Biochemist: The target is the type I-A CRISPR-associated protein Csa5 from a Nitrososphaeria archaeon, and the binder is a 75-residue minibinder.
Target sequence: MNPEAEESVEEKFSEIVNMLRFFSKIRRYSFLDRIGNALNYETIEFALWEAIRTFRSIYDSAKIEKIDNKERRYYEEDGKTYILPKIPEESQIIEFLRLAREEIGVARRLAIRALSFPYIVKEEE
Starting binder sequence: MSERERREIEREIERLREELDEIFDILAVLYGKRAELRREGGSPEEIEKVEREISKYSRKFREVLDRMAELYALL

A model of the two together, with the target as the first chain:
Amino acid sequence: MNPEAEESVEEKFSEIVNMLRFFSKIRRYSFLDRIGNALNYETIEFALWEAIRTFRSIYDSAKIEKIDNKERRYYEEDGKTYILPKIPEESQIIEFLRLAREEIGVARRLAIRALSFPYIVKEEE
Amino acid sequence: MSERERREIEREIERLREELDEIFDILAVLYGKRAELRREGGSPEEIEKVEREISKYSRKFREVLDRMAELYALL
Repeated sequence: MNPEAEESVEEKFSEIVNMLRFFSKIRRYSFLDRIGNALNYETIEFALWEAIRTFRSIYDSAKIEKIDNKERRYYEEDGKTYILPKIPEESQIIEFLRLAREEIGVARRLAIRALSFPYIVKEEE
Repeated sequence: MSERERREIEREIERLREELDEIFDILAVLYGKRAELRREGGSPEEIEKVEREISKYSRKFREVLDRMAELYALL
């Protein structure tokens, strides 16, 4: 996939990307490794659903503040405070999973960028 | 589409989400059992039985996702 097409897909699924980036900042959850190393659709499917369920729990328990008529949700861990991204729309999660069924390489590369993992492709050389 | 029809579709999506979460919980247990068997050197027969269950529920999970996708397309 060319860079322009990947940028369009990244924009379309930006809420998912932002959720995965949030997780990569706070700690290395096992589902992040499974998504980043996924070789099959079922692994992405299960791990992403685990990620959204975990995020929903954090999102629902977060402190809410109104600043300039906008709500912000805050999460605290290890003495640090994080602003939560917008929770991904469920329809977007389902659409992303359907993309992964047909083009798992695209979905995986998008997830790796979101996780800020170093991408090492040893077999291409 | 009427507001009543939209609410009915949304209620069905909610029901399917609950079903998806139930299947996910089953898969989580099965994945844990497989990992335990692999660590303890479980027999190939035990591992294969768990893998068949994982395959069964993974298929059910996908079917529910596909049904949810159909309903979202109506909204």
Every structure and binding effect we discuss is a computer prediction; nothing here was measured at the bench. The first step is F24H. Binder F24, in helix 1, lies against target F46, W49, E50 and R53. What does histidine do there?

Structural biologist: F24H is predicted to be beneficial, by a plain margin, so it joins the parent. H24 still packs against target F46, W49 and E50, and its side chain adds hydrogen bonds to R53 and to the backbone of F46 and E50. The likely gain is polarity: histidine stays aromatic but can also satisfy polar groups that phenylalanine cannot.

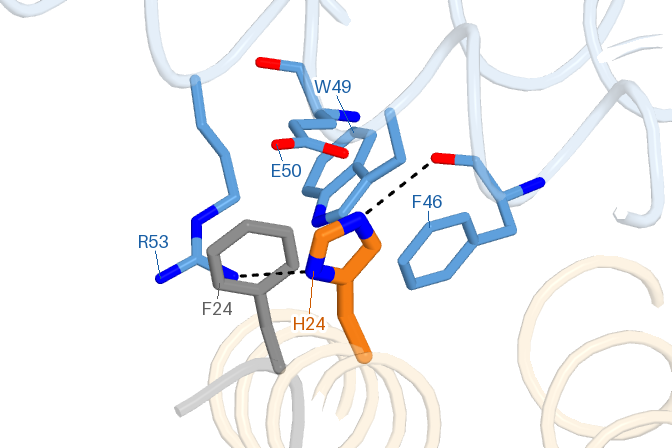
F24H, with the old side chain in gray, the new one in orange and target residues F46, W49, E50 and R53 in blue. Only one of the repeated predictions is pictured each time, with dashes for its possible hydrogen bonds; some don't hold up in repeat predictions, and the text doesn't count them.

Biochemist: Next is M68H, in helix 2 of the binder. M68 rests on target I94, with E90 nearby. Does a second histidine work here?

Structural biologist: It is expected to hurt, and badly, so M68 stays. H68 gains a hydrogen bond to target E90 and still touches I94. Elsewhere, though, binder R17 no longer packs on E90, and H24 loses its hydrogen bonds to R53 and the F46 backbone. Perhaps the new polar contact doesn't repay those losses.

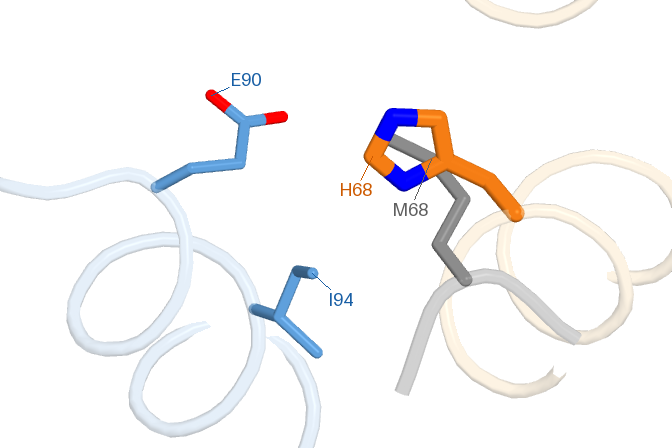
M68H beside target residues E90 and I94.

Biochemist: Now a double swap in helix 2, R62E with A69F. R62 packs on target R101 and hydrogen-bonds to it through its own backbone, while the small A69 sits on R98. What happens with a reversed charge and a bulky ring?

Structural biologist: The pair is a far poorer predicted binder, and the parent is unchanged. The model finds no reliable placement for the variant, so there are no new contacts to interpret. Phenylalanine may simply be too large for alanine's place, but the two swaps came together and neither can be blamed alone.

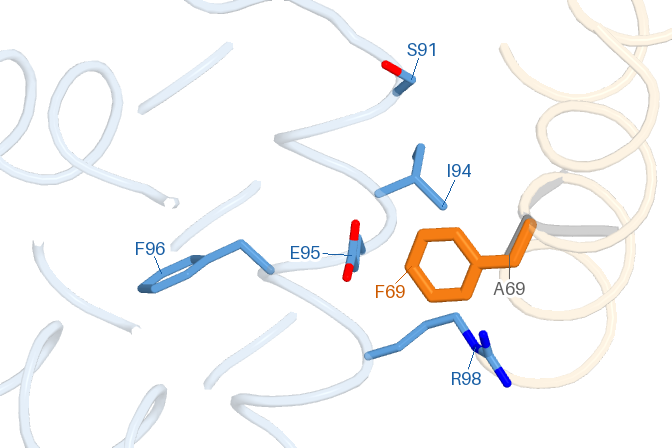
A69F laid onto the earlier design's pose, near target residues S91, I94, E95, F96 and R98.

Biochemist: D25T and D66G come next. D25, in helix 1, forms a salt bridge with target R53; D66, in helix 2, forms them with R98 and R101. Can the binder spare both acids?

Structural biologist: Apparently not: the score falls a long way, and both aspartates stay. T25 makes only slight contact with target R53, and G66 has no lasting contact at all. Binder R62 picks up a salt bridge with E42, which doesn't rescue the design. Losing two negative charges opposite arginines is a plausible cause, though the split between them is unknown.

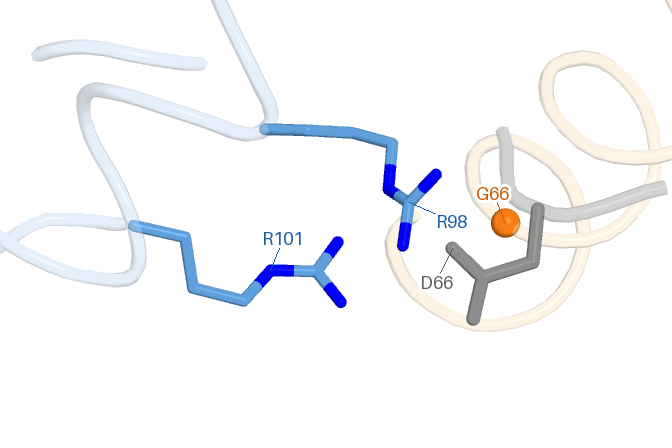
D66G beside target residues R98 and R101.

Biochemist: A milder version, then: D21N with D66S. In helix 1, D21 hydrogen-bonds to target W49 and forms a salt bridge with R53. Are neutral polar side chains enough?

Structural biologist: This pair is inferior by the score, plainly rather than drastically, and isn't kept. N21 holds hydrogen bonds to target W49 and R53 but carries no charge, and S66 hardly reaches R98. Again the missing charge is the likely problem, shared between two positions.

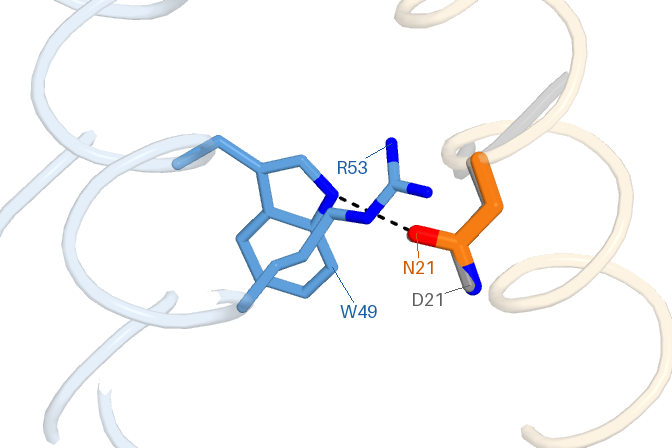
D21N beside target residues W49 and R53.

Biochemist: E36R reverses a charge near the end of helix 1, where E36 has no steady contact with the target. Does it matter?

Structural biologist: It is predicted to be neutral, and the parent carries on without it. R36 finds no steady target contact either, which fits a position outside the interface.

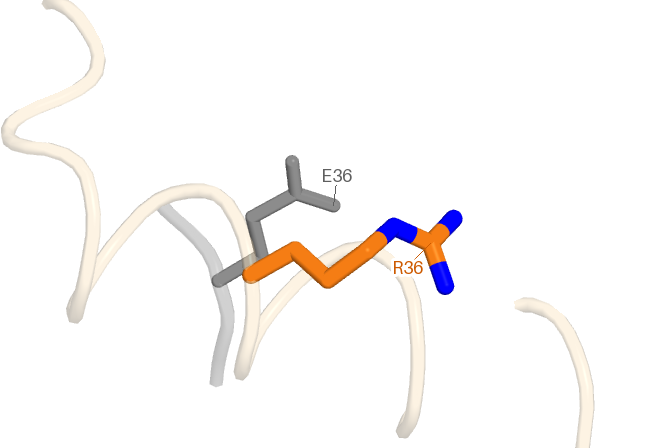
E36R, with no target residue close enough to be drawn.

Biochemist: Two rings go into helix 1 next, D21F and A28F. D21 still bonds to target W49 and R53, and A28 packs on F46. Does more aromatic surface pay?

Structural biologist: No, this is a much poorer predicted binder, and it is dropped. F21 packs on target W49 and R53 but gives up the hydrogen bond and the salt bridge. F28 keeps its contact with F46, while H24 loses its hydrogen bond to that residue's backbone. Greasy contact seems a poor replacement for D21's charge, although A28F may share the blame.

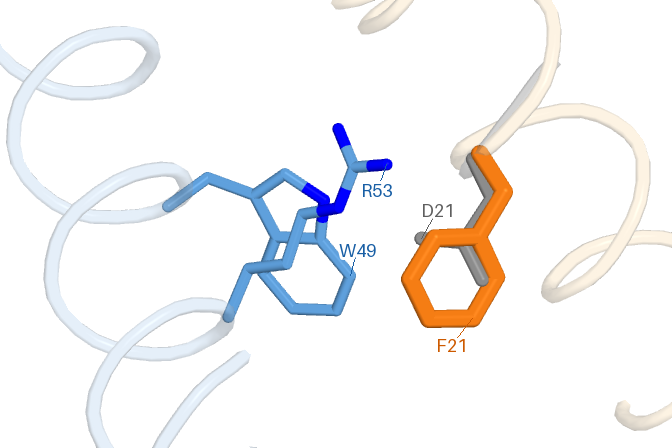
D21F beside target residues W49 and R53.

Biochemist: A28V tests that second position alone, with a smaller side chain. Does valine fit better against target F46?

Structural biologist: It is still predicted to be deleterious, by a plain margin, so alanine remains. V28 packs on F46 as A28 did, but H24 again loses its hydrogen bond to the F46 backbone. The added bulk may disturb its neighbor.

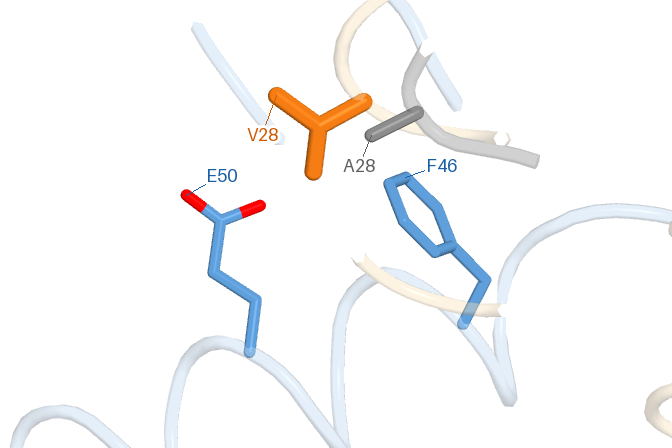
A28V beside target residues F46 and E50.

Biochemist: Back to helix 2 for M68D, which puts a negative charge where methionine packs on target I94. How does that fare?

Structural biologist: Very badly by the score, and M68 stays. The model has no trustworthy pose for D68. An acid beside greasy I94 and negatively charged E90 is an unfavorable match, which probably contributes.

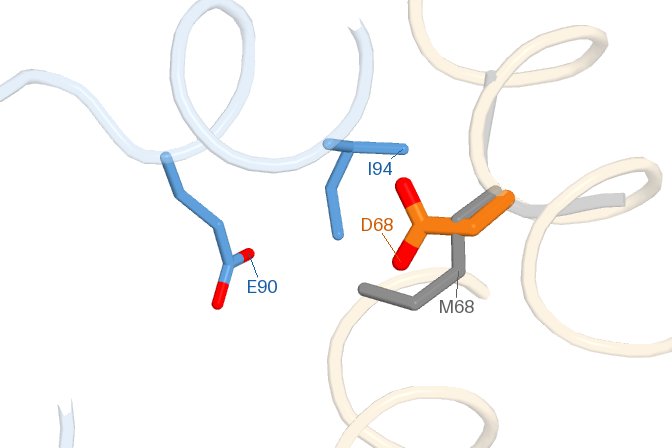
M68D laid onto the earlier design's pose, near target residues E90 and I94.

Biochemist: R17Y is next. R17, in helix 1, packs on target E90 and forms a salt bridge with it. Could tyrosine take over?

Structural biologist: It is expected to hurt a great deal, so the arginine is retained. No dependable pose emerges for Y17, so its contacts can't be read. What is certain is that tyrosine lacks the positive charge that pairs with E90.

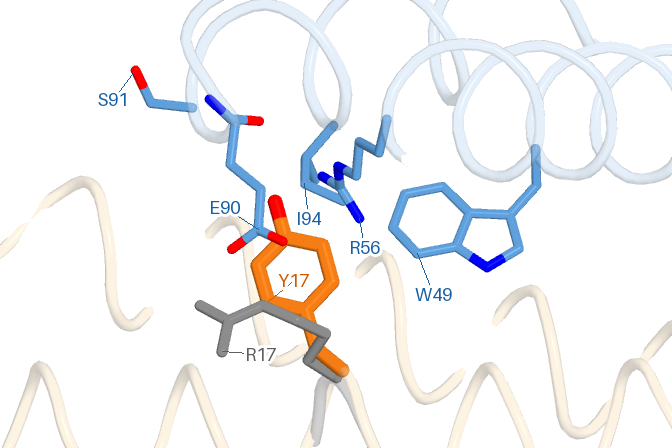
R17Y laid onto the earlier design's pose, near target residues W49, R56, E90, S91 and I94.

Biochemist: Now A28R with L65T. A28 packs on target F46; L65, in helix 2, packs on I94 and L97. One swap adds a long charged side chain, the other trims a greasy one. What is the result?

Structural biologist: The pair is superior by the score, by a large margin, and both swaps enter the parent beside F24H. R28 packs on target F46, though it sits near R53, a like charge. T65 keeps I94 but gives up L97. Elsewhere, binder R62 now packs on Y41 and forms a salt bridge with E42, losing its backbone hydrogen bond to R101, and D21 gains a backbone hydrogen bond to R53. The new R62 pairing may help, but the contacts don't show which swap matters more.

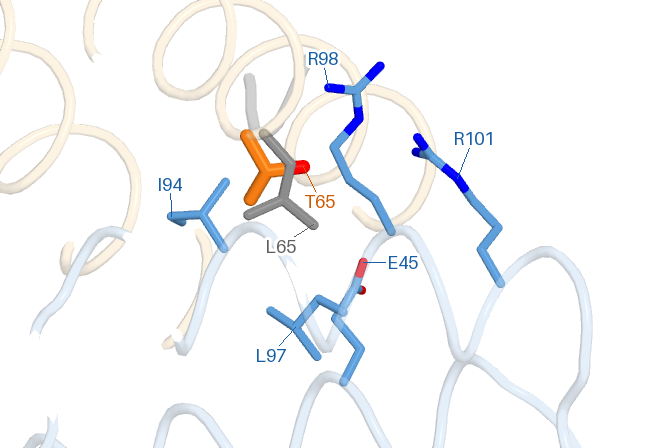
L65T near target residues E45, I94, L97, R98 and R101.

Biochemist: D66N isolates the helix 2 aspartate that bridges to target R98 and R101. Is the charge itself needed?

Structural biologist: The prediction favors keeping it: D66N is plainly a poorer predicted binder and goes no further. N66 is left with a hydrogen bond to target R101, and R62 no longer packs on Y41. Asparagine is close to aspartate in size, so the lost charge is the likeliest reason.

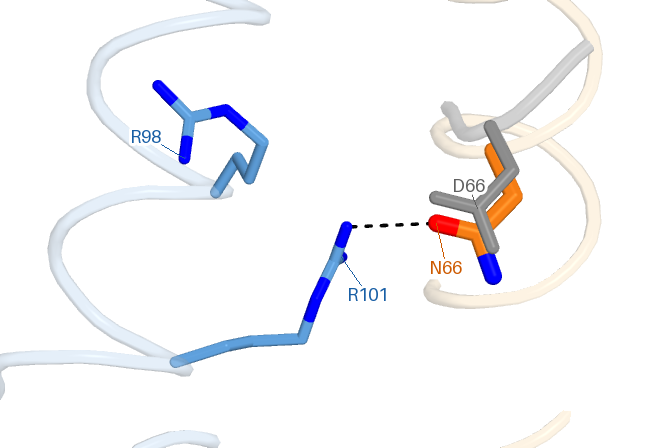
D66N beside target residues R98 and R101.

Biochemist: D21A and Y31M change helix 1 together. D21 bonds to target W49 and R53, and Y31 packs on F46. What is the cost?

Structural biologist: A heavy one: the pair is predicted to be strongly deleterious, and the parent stands. A21 scarcely meets R53, while M31 still packs on F46. H24 trades its hydrogen bonds to the F46 and E50 backbones for others, and R28 gains a salt bridge with E50. Loss of D21's polar contacts is the clearest deficit, but Y31M isn't cleared.

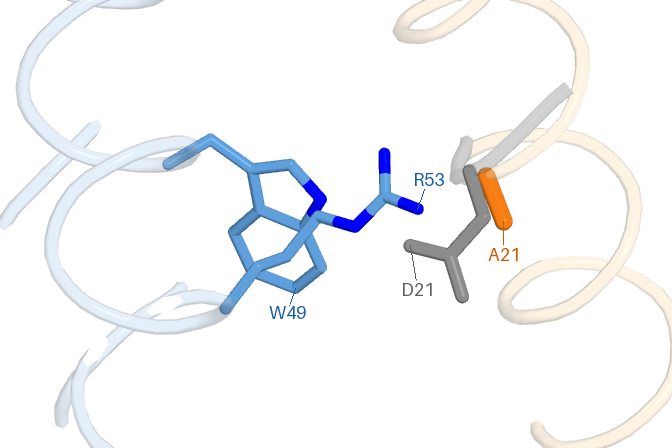
D21A beside target residues W49 and R53.

Biochemist: H24V returns to the first position. H24 packs on target F46, W49 and E50 and makes several hydrogen bonds. Would a purely greasy side chain do?

Structural biologist: It is far inferior by the score, so histidine stays. V24 touches the same three target residues but makes none of the hydrogen bonds. New salt bridges, R28 to E50 and R62 to E45, don't make up for it. Valine is neither polar nor aromatic, and that probably explains much of the drop.

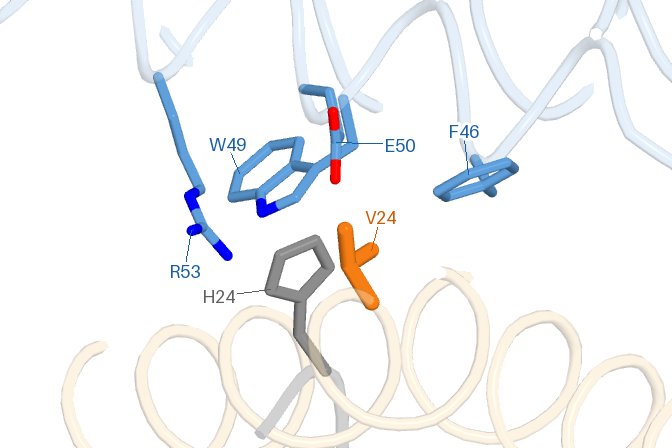
H24V near target residues F46, W49, E50 and R53.

Biochemist: R17W offers a large flat ring in place of the arginine that pairs with target E90. Does size compensate for charge?

Structural biologist: Not in the prediction, which is far worse, and the swap is left out. W17 packs widely, on target W49, E90, I93 and I94, yet the salt bridge is gone and H24 loses its hydrogen bonds. So extra contact area doesn't appear to replace the positive charge.

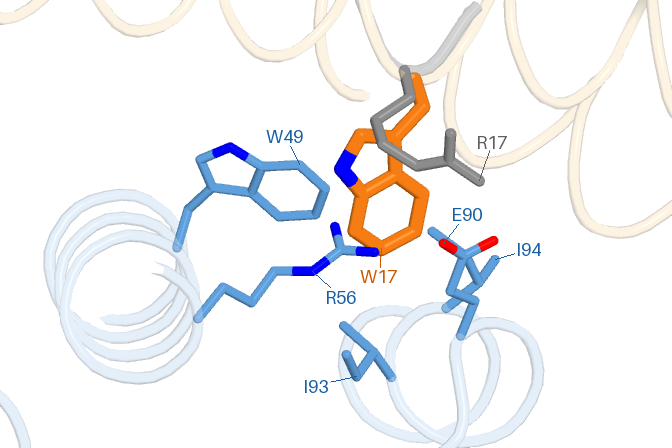
R17W near target residues W49, R56, E90, I93 and I94.

Biochemist: In helix 2, F61L comes with R62K. F61 packs on target E45 and W49; R62 packs on Y41 and R101 and bridges to E42. Both swaps look conservative. Are they?

Structural biologist: Together they are expected to hurt badly, and neither is kept. K62 reproduces R62's contacts, whereas L61 keeps E45 but loses W49. D21 also stops packing on R53. The loss of an aromatic ring against W49 is the more visible change, though the pairing prevents a firm verdict.

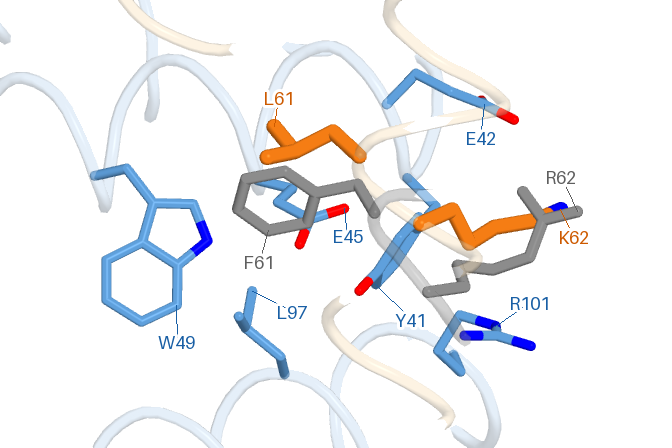
F61L and R62K near target residues Y41, E42, E45, W49, L97 and R101.

Biochemist: F61N and T65N make helix 2 more polar, with T65 currently packing on target I94. Can hydrogen bonds stand in for packing?

Structural biologist: This pair is a far poorer predicted binder too, so the parent holds. N61 and N65 both hydrogen-bond to target E45, but the packing on W49 and I94 from these positions disappears. D21 also loses its hydrogen bonds to W49 and R53. Small polar side chains seem a weak exchange for that buried contact.

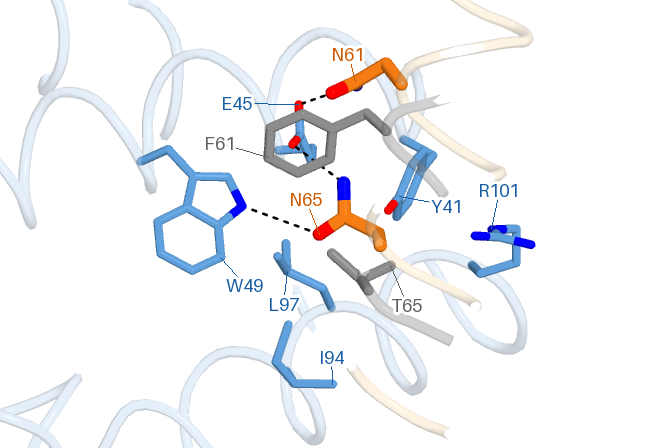
F61N and T65N near target residues Y41, E45, W49, I94, L97 and R101.

Biochemist: Y31R is paired with D66T. Y31 packs on target F46, and D66 bridges to R98 and R101. What does the score say?

Structural biologist: It hardly moves: the pair is predicted to be neutral and isn't carried forward. R31 still packs on F46. T66 barely reaches R101, and R62 loses Y41 and E42. Given how D66N fared, this is surprising. Y31R may offset the loss at 66, but the contacts don't settle it.

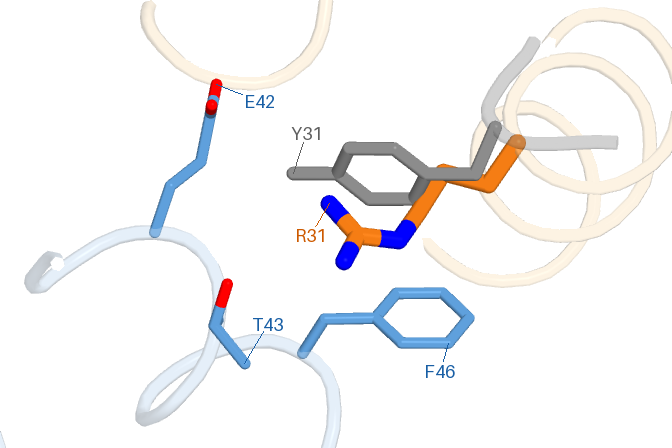
Y31R near target residues E42, T43 and F46.

Biochemist: R11E and R28K are next. R11, in helix 1, has no steady target contact, and R28 packs on target F46. Does either matter?

Structural biologist: As a pair they make no real difference by the score, so the parent keeps both arginines. E11 stays clear of the target, and K28 still packs on F46. Lysine keeps the positive charge and the length, which fits a neutral result.

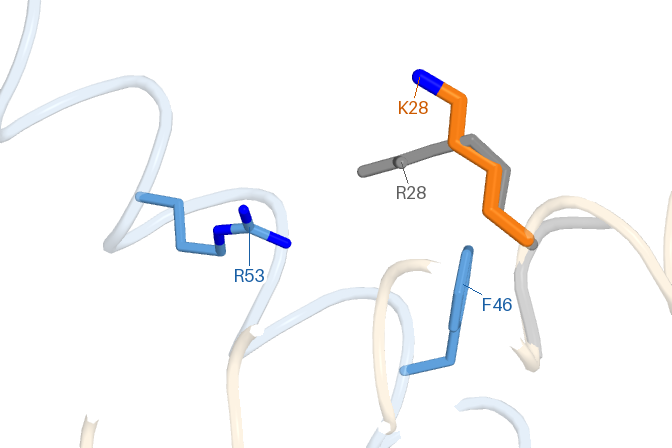
R28K beside target residues F46 and R53.

Biochemist: Which design ends up best?

Structural biologist: The parent carrying F24H, A28R and L65T, which is predicted to bind far better than the starting design.
Final binder sequence: MSERERREIEREIERLREELDEIHDILRVLYGKRAELRREGGSPEEIEKVEREISKYSRKFREVTDRMAELYALL

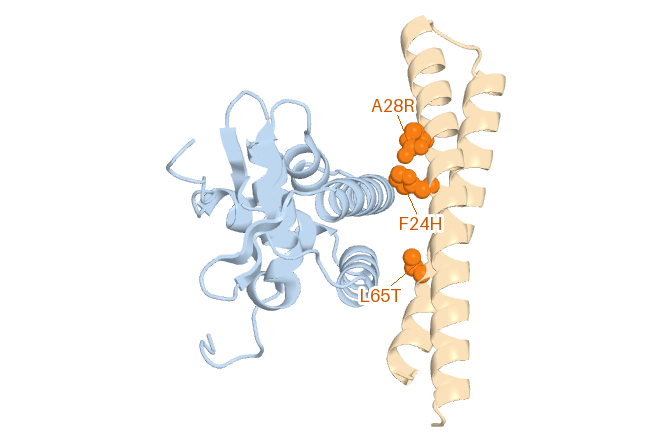
The whole final complex, with the target in pale blue, the binder in pale orange and the side chains that differ from the start as orange spheres.

Biochemist: So what does this target want from a binder?

Structural biologist: The predictions favor charges matched to a mixed surface. Target R53, R98 and R101 call for acids: D21 and D66 in the binder, probably with D25. Every swap at D21 came in a losing pair. D66N alone was worse, yet D66T was tolerated beside Y31R, so that rule has an exception. Target E90 wants a positive partner, and R17 outscored both aromatic replacements.

Position 24 favors a side chain that is both aromatic and polar: histidine beat phenylalanine and valine. Position 68 favors greasy, flexible methionine over histidine or aspartate. F61 is best kept as an aromatic against W49, though both tests there included a second swap. At position 28, a long positive side chain looks suitable and valine does not, but arginine's benefit was never separated from that of L65T. R62, A69 and Y31 were tested only in pairs, so their own preferences remain open.

Above all, avoid trading a matched charge for extra greasy surface, or packing for a lone hydrogen bond. Positions that don't touch the target, such as 36, offer little to gain.